User: The target is the bacterial [ribosomal protein bS18]-alanine N-acetyltransferase: MTNQFKFSDLAEADLADISELESKCFADPWPAKAFEDEINNELSRSILIRTKEGELVAYCIFWIVGPEAHLLSIAVSPAHRRLGIAKMLMLKMFEMAILELAEYVVLEVRKSNEAAKTLYRILGFQTIGFRRRYYQNGEDAEVMVLQIA

The starting antibody Fv, numbered sequentially along each chain, is: VH: EVQLQESGPSLVKPSQTLSLTCSVTGDSFRFKFMSWIRKFPGNKLEYMGYIDYKGDADYHPSLKSRISITRDTSKNQHYLQLSSVTTEDTATYYCANGNLDYWGEGTLVTVSA VL: DIVLTQSPATLSVTPGDSVSLSCRASQSVGNYLHWYQQKSHESPRLLIKYASTLESGIPSRFSGSGSGTDFTLSINSVETEDFGMYFCQQDKDSLMTFGGGTKLEIK

Predicted starting complex, target first:
């Protein structure tokens, strides 16, 4: 059976679930306030993926400013990895960005995050620069871009 | 389609500044991250440095005191300057995108009295 | 500074032979190791990216293996068009380095 998932925007009712997913995915999770701030941000777009039973399995948050879509955060539940959900989420984000006349997607990724960088390269992202000591542990960020329009 | 073309003098005297231009035609977005590489006689390659999408440059430590990589986005050009050259700077100079999957044709620069 | 050491410096072969070229890094580069071919009077050409991924348009007789510090480029049944210089290159850090190269020449 195809497509057992539902897509939605971030709303206040989602904050508990997204905070729980965040804590499972990251050692230094975004605080709940940061997600709440995105609800009120006119530049912000969000995609949540839930099962038909309502379980939150993935999300992304991005900003659209003129021709630029800037991916800020993406997470997939450990229990639902290896199902192509991250790729599906990114393709949906590209679709939304194209409809809003964005021309490219930009992101930062930890230089050590091989899994994410592999996904981004498969999707056609290319490195365009670095941000030195961008993360709390002093790790550099790799800045990648994909032309979408 | 993307094209990279190096240009500049083929002969430079010792102690002068070597100045080269890389002209980019085509998709400029991937070429906001650009590298310079040189090939010495004897087939040794040296990575010289880069300029990233923000215009921030970084250089190989051995060259840091005498190299400058800059650009002019309105002309879609990147520039290499190497000061205080000696005969040991004789090489074929290449520009390439920062991922090194697109290279210019290269230009031979000879440093000779 | 990550030093890449290629061996042998020169490899003389007859077309049809299968060969392996070695690249060793002074510290781990993970899979951030790439292979280039440069023929006379041409610019370097990317063959293998990320240790083992064949670049589009490169013949399947080329393959790469290894991770960390030890890497190998293999050419199965060398063709006359394959003679030239081969370089490994690392981009683990933003300041890349190249190996010293291996010259593949006809015996």
């Amino acid at each position: 059976m195809t497509n057992q998932f539902k897509f939605s925007d971030l709303a206040e009712a989602d904050l508990a679930d997204i905070s729980e997913l965040e804590s499972k995915c990251f050692a230094d999770p975004w605080p709940a306030k940061a997600f709440e701030d995105e609800i009120n941000n006119e530049l912000s777009r969000s995609i949540l993926i839930r099962t038909k039973e309502g379980e939150l399995v993935a999300y992304c948050i991005f900003w659209i400013v003129g021709p630029e879509a800037h991916l800020l955060s993406i997470a997939v539940s450990p229990a639902h990895r290896r199902l192509g959900i991250a790729k599906m989420l990114m393709l949906k984000m590209f679709e939304m960005a194209i409809l809003e006349l964005a021309e490219y997607v930009v992101l930062e990724v930890r230089k050590s995050n091989e899994a994410a960088k592999t996904l981004y390269r498969i999707l056609g992202f290319q490195t365009i620069g670095f941000r030195r000591r961008y993360y709390q542990n002093g790790e550099d960020a790799e800045v990648m871009v994909l032309q979408i329009a | 389609e993307v094209q990279l073309q190096e240009s500049g003098p083929s002969l430079v005297k010792p102690s002068q500044t070597l100045s080269l231009t890389c002209s980019v035609t085509g998709d400029s977005f991937r070429f906001k991250f650009m590298s310079w590489i040189r090939k010495f006689p004897g087939n040794k390659l040296e990575y010289m440095g880069y300029i990233d999408y923000k215009g921030d440059a970084d250089y190989h430590p051995s060259l840091k005191s005498r190299i400058s990589i800059t650009r002019d986005t309105s002309k879609n050009q990147h520039y290499l300057q190497l000061s205080s050259v000696t005969t040991e700077d004789t090489a074929t100079y290449y520009c390439a995108n920062g991922n090194l999957d697109y290279w210019g044709e290269g230009t031979l620069v000879t440093v000779s009295a | 500074d990550i030093v890449l050491t290629q061996s042998p410096a020169t490899l003389s072969v007859t077309p049809g032979d299968s060969v392996s070229l070695s690249c060793r890094a002074s510290q781990s580069v993970g899979n951030y190791l790439h292979w280039y071919q440069q023929k006379s009077h041409e610019s370097p050409r990317l063959l293998i990216k990320y240790a083992s991924t064949l670049e589009s348009g490169i013949p399947s007789r080329f393959s790469g293996s290894g991770s960390g510090t030890d890497f190998t480029l293999s050419i199965n049944s060398v063709e006359t068009e394959d003679f030239g210089m081969y370089f490994c290159q690392q981009d683990k850090d933003s300041l890349m380095t190249f190996g010293g190269g291996t010259k593949l020449e006809i015996k």

Reply: All structures and outcomes here come from computation, not experiment.

User: Up, down or flat: how does light K92Y affect predicted binding?

Reply: Up, so it becomes the current lead. Light Tyr92 keeps the lysine's backbone hydrogen bond to target Lys111. The pose shifts, bringing heavy Phe29 and Arg30 against target Ile128 while heavy Tyr53 leaves it, so the gain may be indirect.

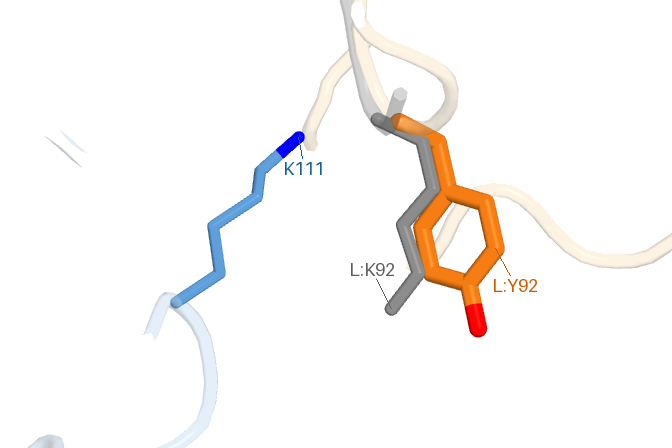
Light K92Y near target Lys111, with the old binder overlaid on the new pose, the old side chain gray, the new orange and target residues blue. Here and below, any dashes link polar atoms that lie close in one sampled model; the text goes by what most predictions agree on, which may be fewer bonds.

User: Weaker or stronger in the predictions: light Y92Q?

Reply: Neither, and tyrosine stays. Glutamine makes the same backbone bond to target Lys111, which needs no particular side chain.

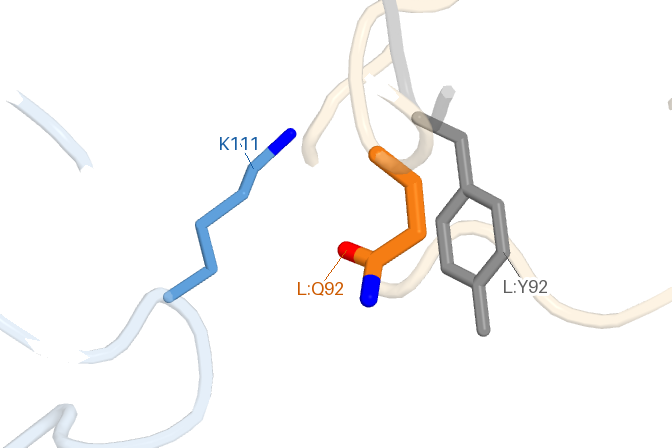
Light Y92Q beside target Lys111.

User: What is the predicted consequence of heavy R30W/light D91K?

Reply: Decline. Heavy Trp30 keeps the contact with target Ile128 and adds Gln126, but light Lys91 loses the aspartate's backbone bond to target Lys111. Repulsion between the lysines is plausible, though neither substitution is tested alone.

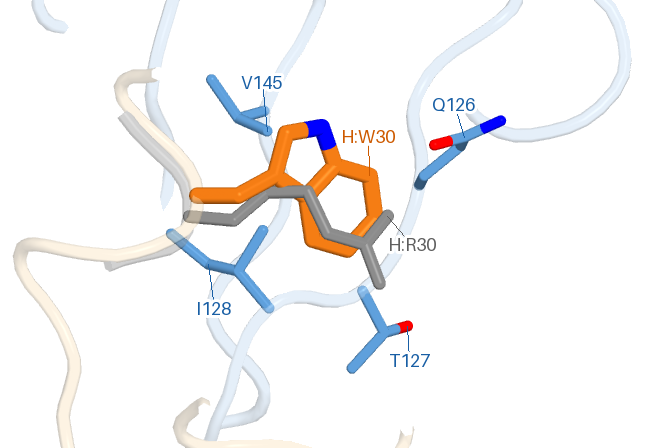
Heavy R30W with target Gln126 and Ile128.

User: Is light Y32R expected to enhance or reduce affinity?

Reply: It is expected to enhance it, and joins the lead. Light Arg32 gives up the tyrosine's hydrogen bond to target Lys117 but forms a salt bridge with Glu142 and rests against Phe130. These gains apparently outweigh the nearby positive charges of target Lys111 and Lys117.

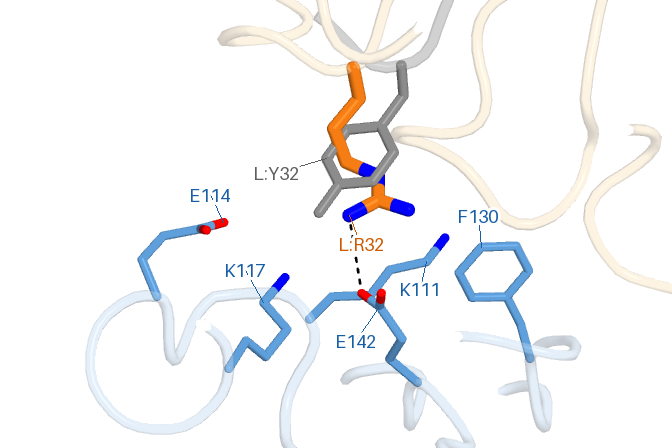
Light Y32R among target Lys111, Lys117, Phe130 and Glu142.

User: What is the expected outcome of heavy D56G relative to the current lead?

Reply: Likely comparable, so the lead stands. Heavy Asp56 only grazes target Arg131 here, and glycine, with no stable contact, seems to give up little.

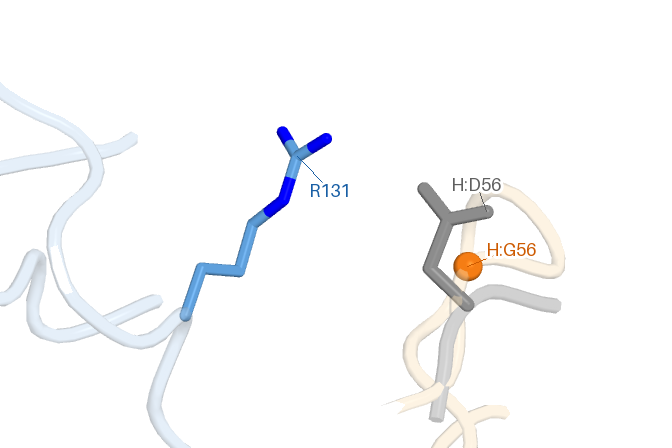
Heavy D56G near target Arg131.

User: Does heavy D58G send predicted binding up, down or nowhere?

Reply: Far down. Glycine removes heavy Asp58's salt bridge and packing with target Arg132. The pose shifts, and heavy Tyr50 loses its hydrogen bond to that arginine's backbone, suggesting that the aspartate helps anchor this design.

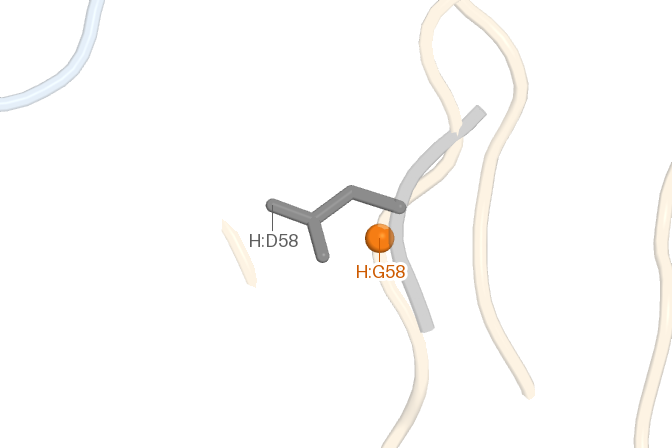
Heavy D58G, with the old binder overlaid on the new pose.

User: Is binding modelled as weaker or stronger with heavy F29K?

Reply: Much weaker. Heavy Phe29 covers a hydrophobic patch of target Tyr104, Val106, Ile128 and Val145. Lysine trades this for a salt bridge with target Glu103, probably poor compensation for the buried ring. Heavy Lys54 also loses its bridge to target Glu68.

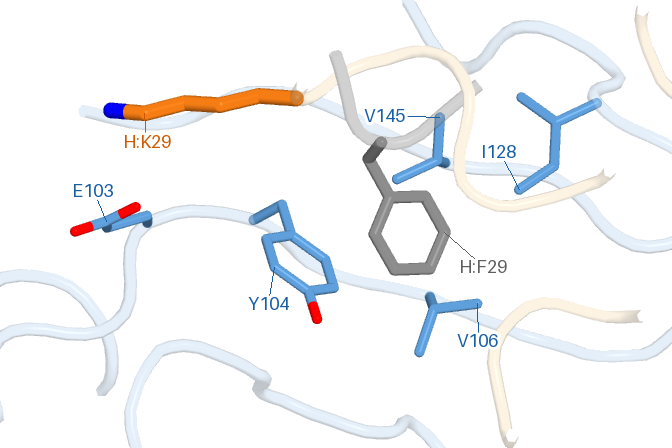
Heavy F29K with target Glu103, Tyr104, Val106, Ile128 and Val145.

User: Briefly, what is the computed consequence of heavy Y50F/Y53I?

Reply: Steep decline. In the lead, heavy Tyr50 hydrogen-bonds to the backbone of target Arg132, while heavy Tyr53 bonds to target Glu108 and lies against Val106 and Val143. Losing both hydroxyls may matter, but this design cannot be placed reliably, and the two effects cannot be separated.

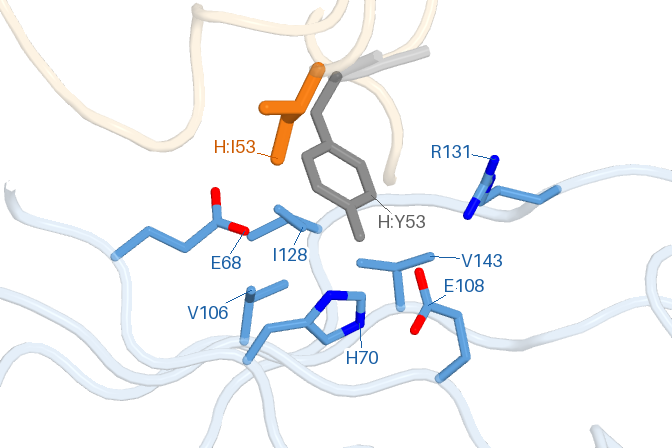
Heavy Y53I overlaid on the earlier pose, near target Val106, Glu108 and Val143.

User: Should light D91E be affinity-enhancing or affinity-reducing?

Reply: It is expected to be enhancing, and is carried forward. Light Glu91 keeps the backbone bond to target Lys111 and the contact with Phe130. It adds a salt bridge to that lysine, presumably through its longer reach, and light Ser94 now bonds to the lysine too.

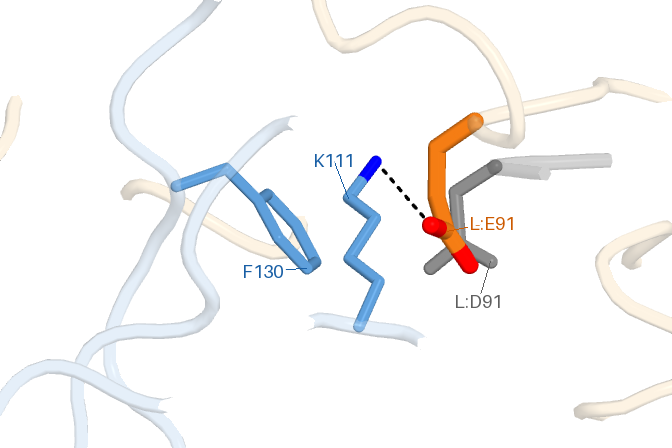
Light D91E with target Lys111 and Phe130.

User: How is heavy D52V/G98A expected to compare with the current lead?

Reply: Likely impaired. Heavy Val52 loses the aspartate's salt bridge with target Arg131, while heavy Ala98 settles against target Ile128, which glycine only brushes. The pose shifts, taking heavy Phe33 off target Gly129 and Phe130. Either substitution could be responsible.

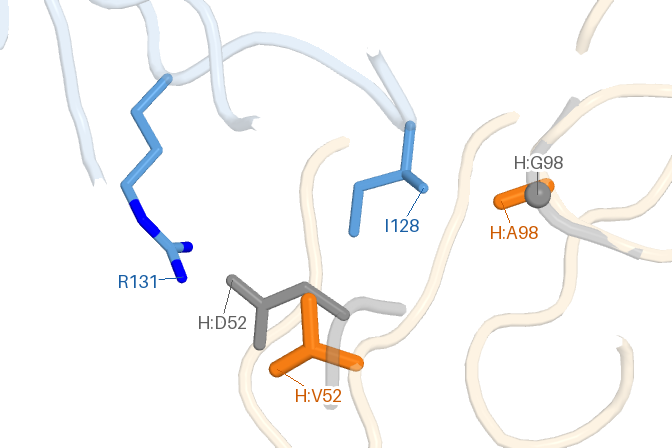
Heavy D52V/G98A near target Ile128 and Arg131, with the old binder overlaid on the new pose.

User: Up, down or flat for predicted binding with light S94V?

Reply: Down. Valine still lies against target Phe130 and Arg132 but loses the serine's hydrogen bonds to target Lys111 and Asp140. A small hydroxyl seems better suited to these charged neighbours.

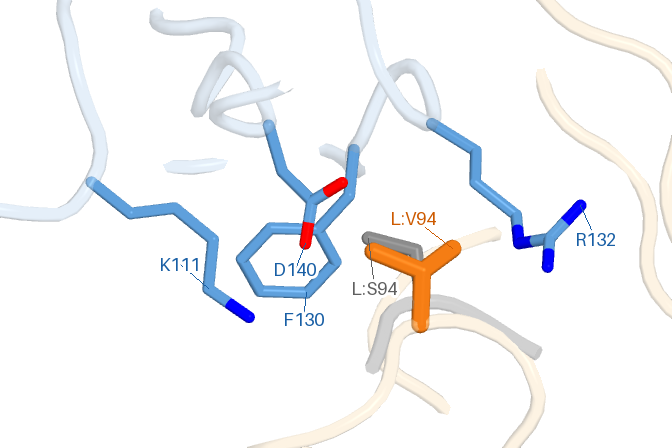
Light S94V among target Lys111, Phe130, Arg132 and Asp140.

User: Weaker or stronger: heavy G98A alone?

Reply: Much weaker in the prediction. Like glycine, alanine only skims target Ile128 and Gly129, so its own contacts do not explain the drop. Heavy Phe33 and Asp52 lose packing against target Arg131, hinting that the added methyl disturbs neighbouring loops.

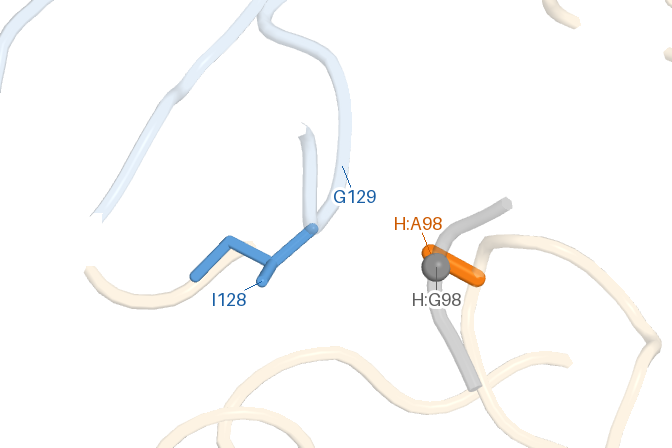
Heavy G98A near target Ile128 and Gly129.

User: Give a verdict on the predicted effect of light L95W.

Reply: Decline. Both side chains contact target Arg132, so the larger ring finds no new partner. Despite added heavy-chain contacts with target Ile128, heavy Lys54 loses its bridge to target Glu68 and light Ser94 its bond to target Lys111, which may explain the cost.

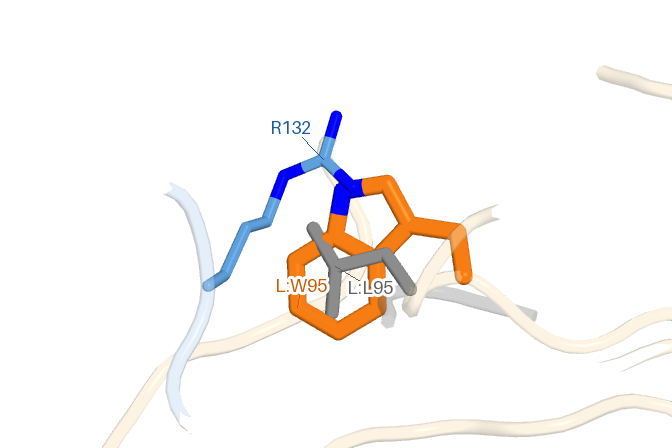
Light L95W beside target Arg132.

User: Is light E91R expected to raise or reduce affinity?

Reply: It is expected to reduce it sharply. Light Glu91 pairs with target Lys111, and arginine reverses that charge. No dependable pose emerges, but repulsion would also fit the earlier design with lysine here.

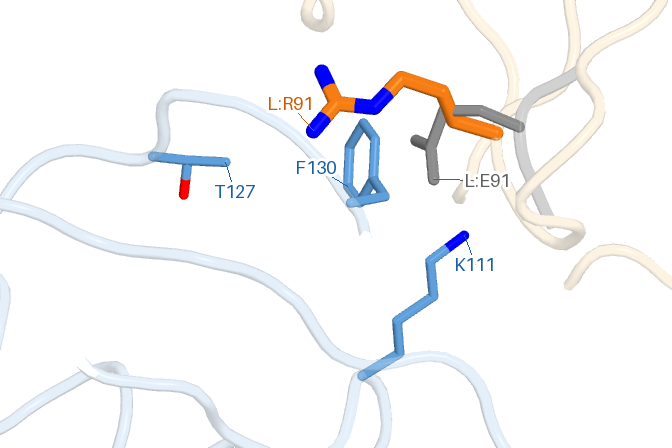
Light E91R overlaid on the earlier pose, near target Lys111 and Phe130.

User: What is expected of heavy K54R/D58R against the current lead?

Reply: Likely severely impaired. In the lead, heavy Lys54 bridges to target Glu68, and heavy Asp58 now only brushes target Arg132. Heavy Arg58 might repel that arginine, but with an uncertain pose and two substitutions, the cause is unresolved.

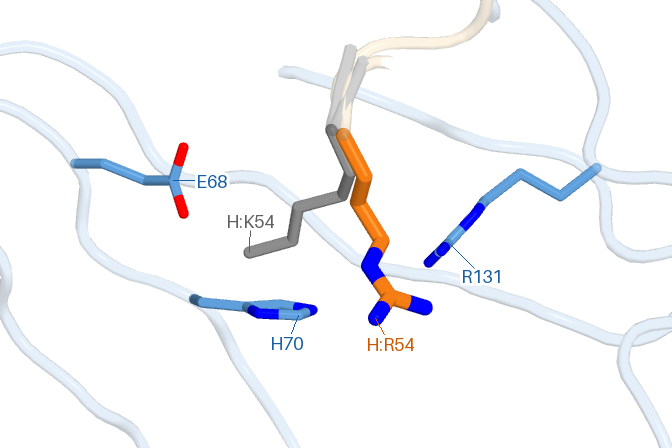
Heavy K54R overlaid on the earlier pose, near target Glu68, His70 and Arg131.

User: Is predicted binding up, down or flat with heavy F33I/N99V?

Reply: Up, making this the current lead. Heavy Ile33 keeps the phenylalanine's contacts with target Ile128, Gly129 and Val143 but releases Phe130 and Arg131. Heavy Val99 stays on target Phe130 and trades a hydrogen bond to the backbone of Thr127 for packing against Thr127 and Ile128. Branched hydrophobic side chains seem to suit this strand, though the credit belongs to the pair.

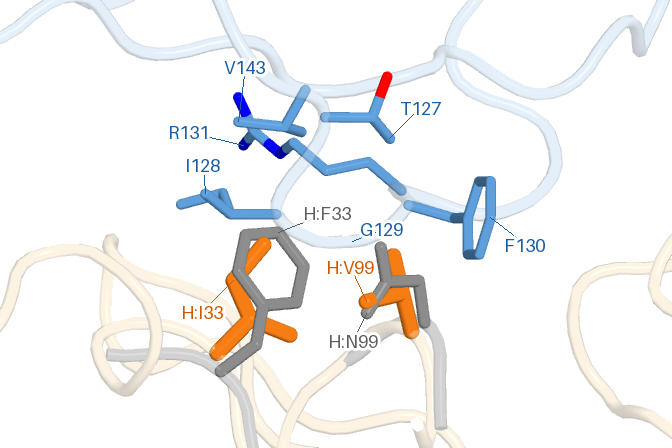
Heavy F33I/N99V with target Thr127, Ile128, Gly129, Phe130 and Val143.

User: Weaker or stronger, as modelled: heavy D56Q?

Reply: Neither, so aspartate stays. Its salt bridge with target Arg131 in this lead becomes a hydrogen bond with glutamine. Together with the glycine result, that suggests a tolerant position.

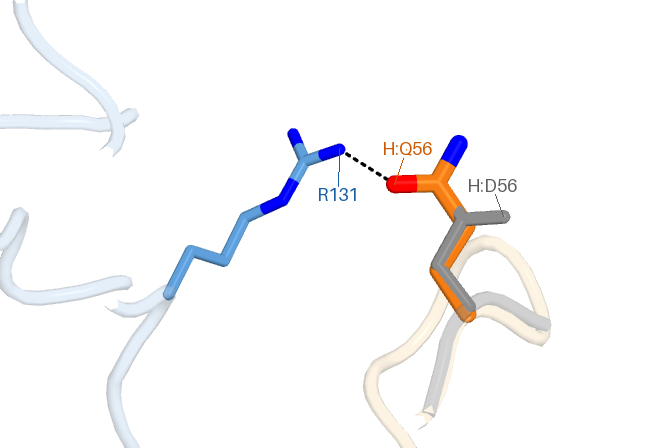
Heavy D56Q beside target Arg131.

User: Which design is best overall?

Reply: The one with heavy F33I/N99V and light Y32R/D91E/K92Y, predicted to bind far better than the start: VH: EVQLQESGPSLVKPSQTLSLTCSVTGDSFRFKIMSWIRKFPGNKLEYMGYIDYKGDADYHPSLKSRISITRDTSKNQHYLQLSSVTTEDTATYYCANGVLDYWGEGTLVTVSA VL: DIVLTQSPATLSVTPGDSVSLSCRASQSVGNRLHWYQQKSHESPRLLIKYASTLESGIPSRFSGSGSGTDFTLSINSVETEDFGMYFCQQEYDSLMTFGGGTKLEIK

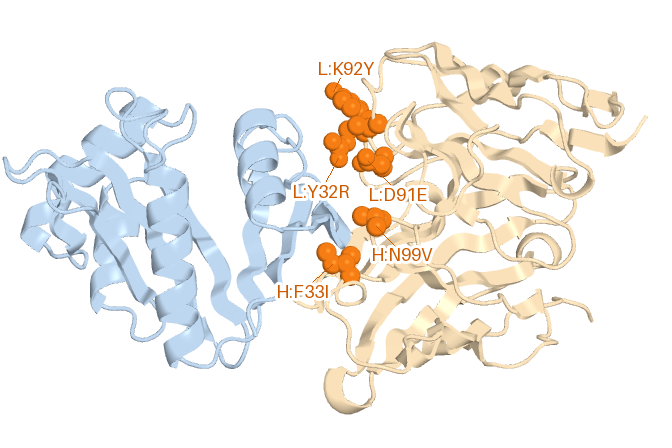
The final complex, with the target pale blue, the binder pale orange and side chains that differ from the start as orange spheres.

User: What does this target want from a binder?

Reply: The predictions favor hydrophobic cover on the target's strands around Ile128, Phe130, Val143 and Val145, supplied by aromatic heavy Phe29 and the branched pair of heavy Ile33 and Val99. Beside them, heavy position 98 does better as glycine. Heavy Tyr50 and Tyr53, tested only together, add hydrogen bonds.

Around that patch, they favor complementary polar groups: light Glu91 for target Lys111, light Arg32 for target Glu142, and light Ser94 for target Lys111 and Asp140. Heavy Asp52 and Lys54 pair with target Arg131 and Glu68, though neither is tested alone, and heavy Asp58 appears worth keeping. Light position 92 accepts tyrosine or glutamine, and heavy position 56 is forgiving.

They argue against charge at heavy 29, extra bulk at heavy 98 or light 95, losing the hydroxyl at light 94, and a positive side chain at light 91.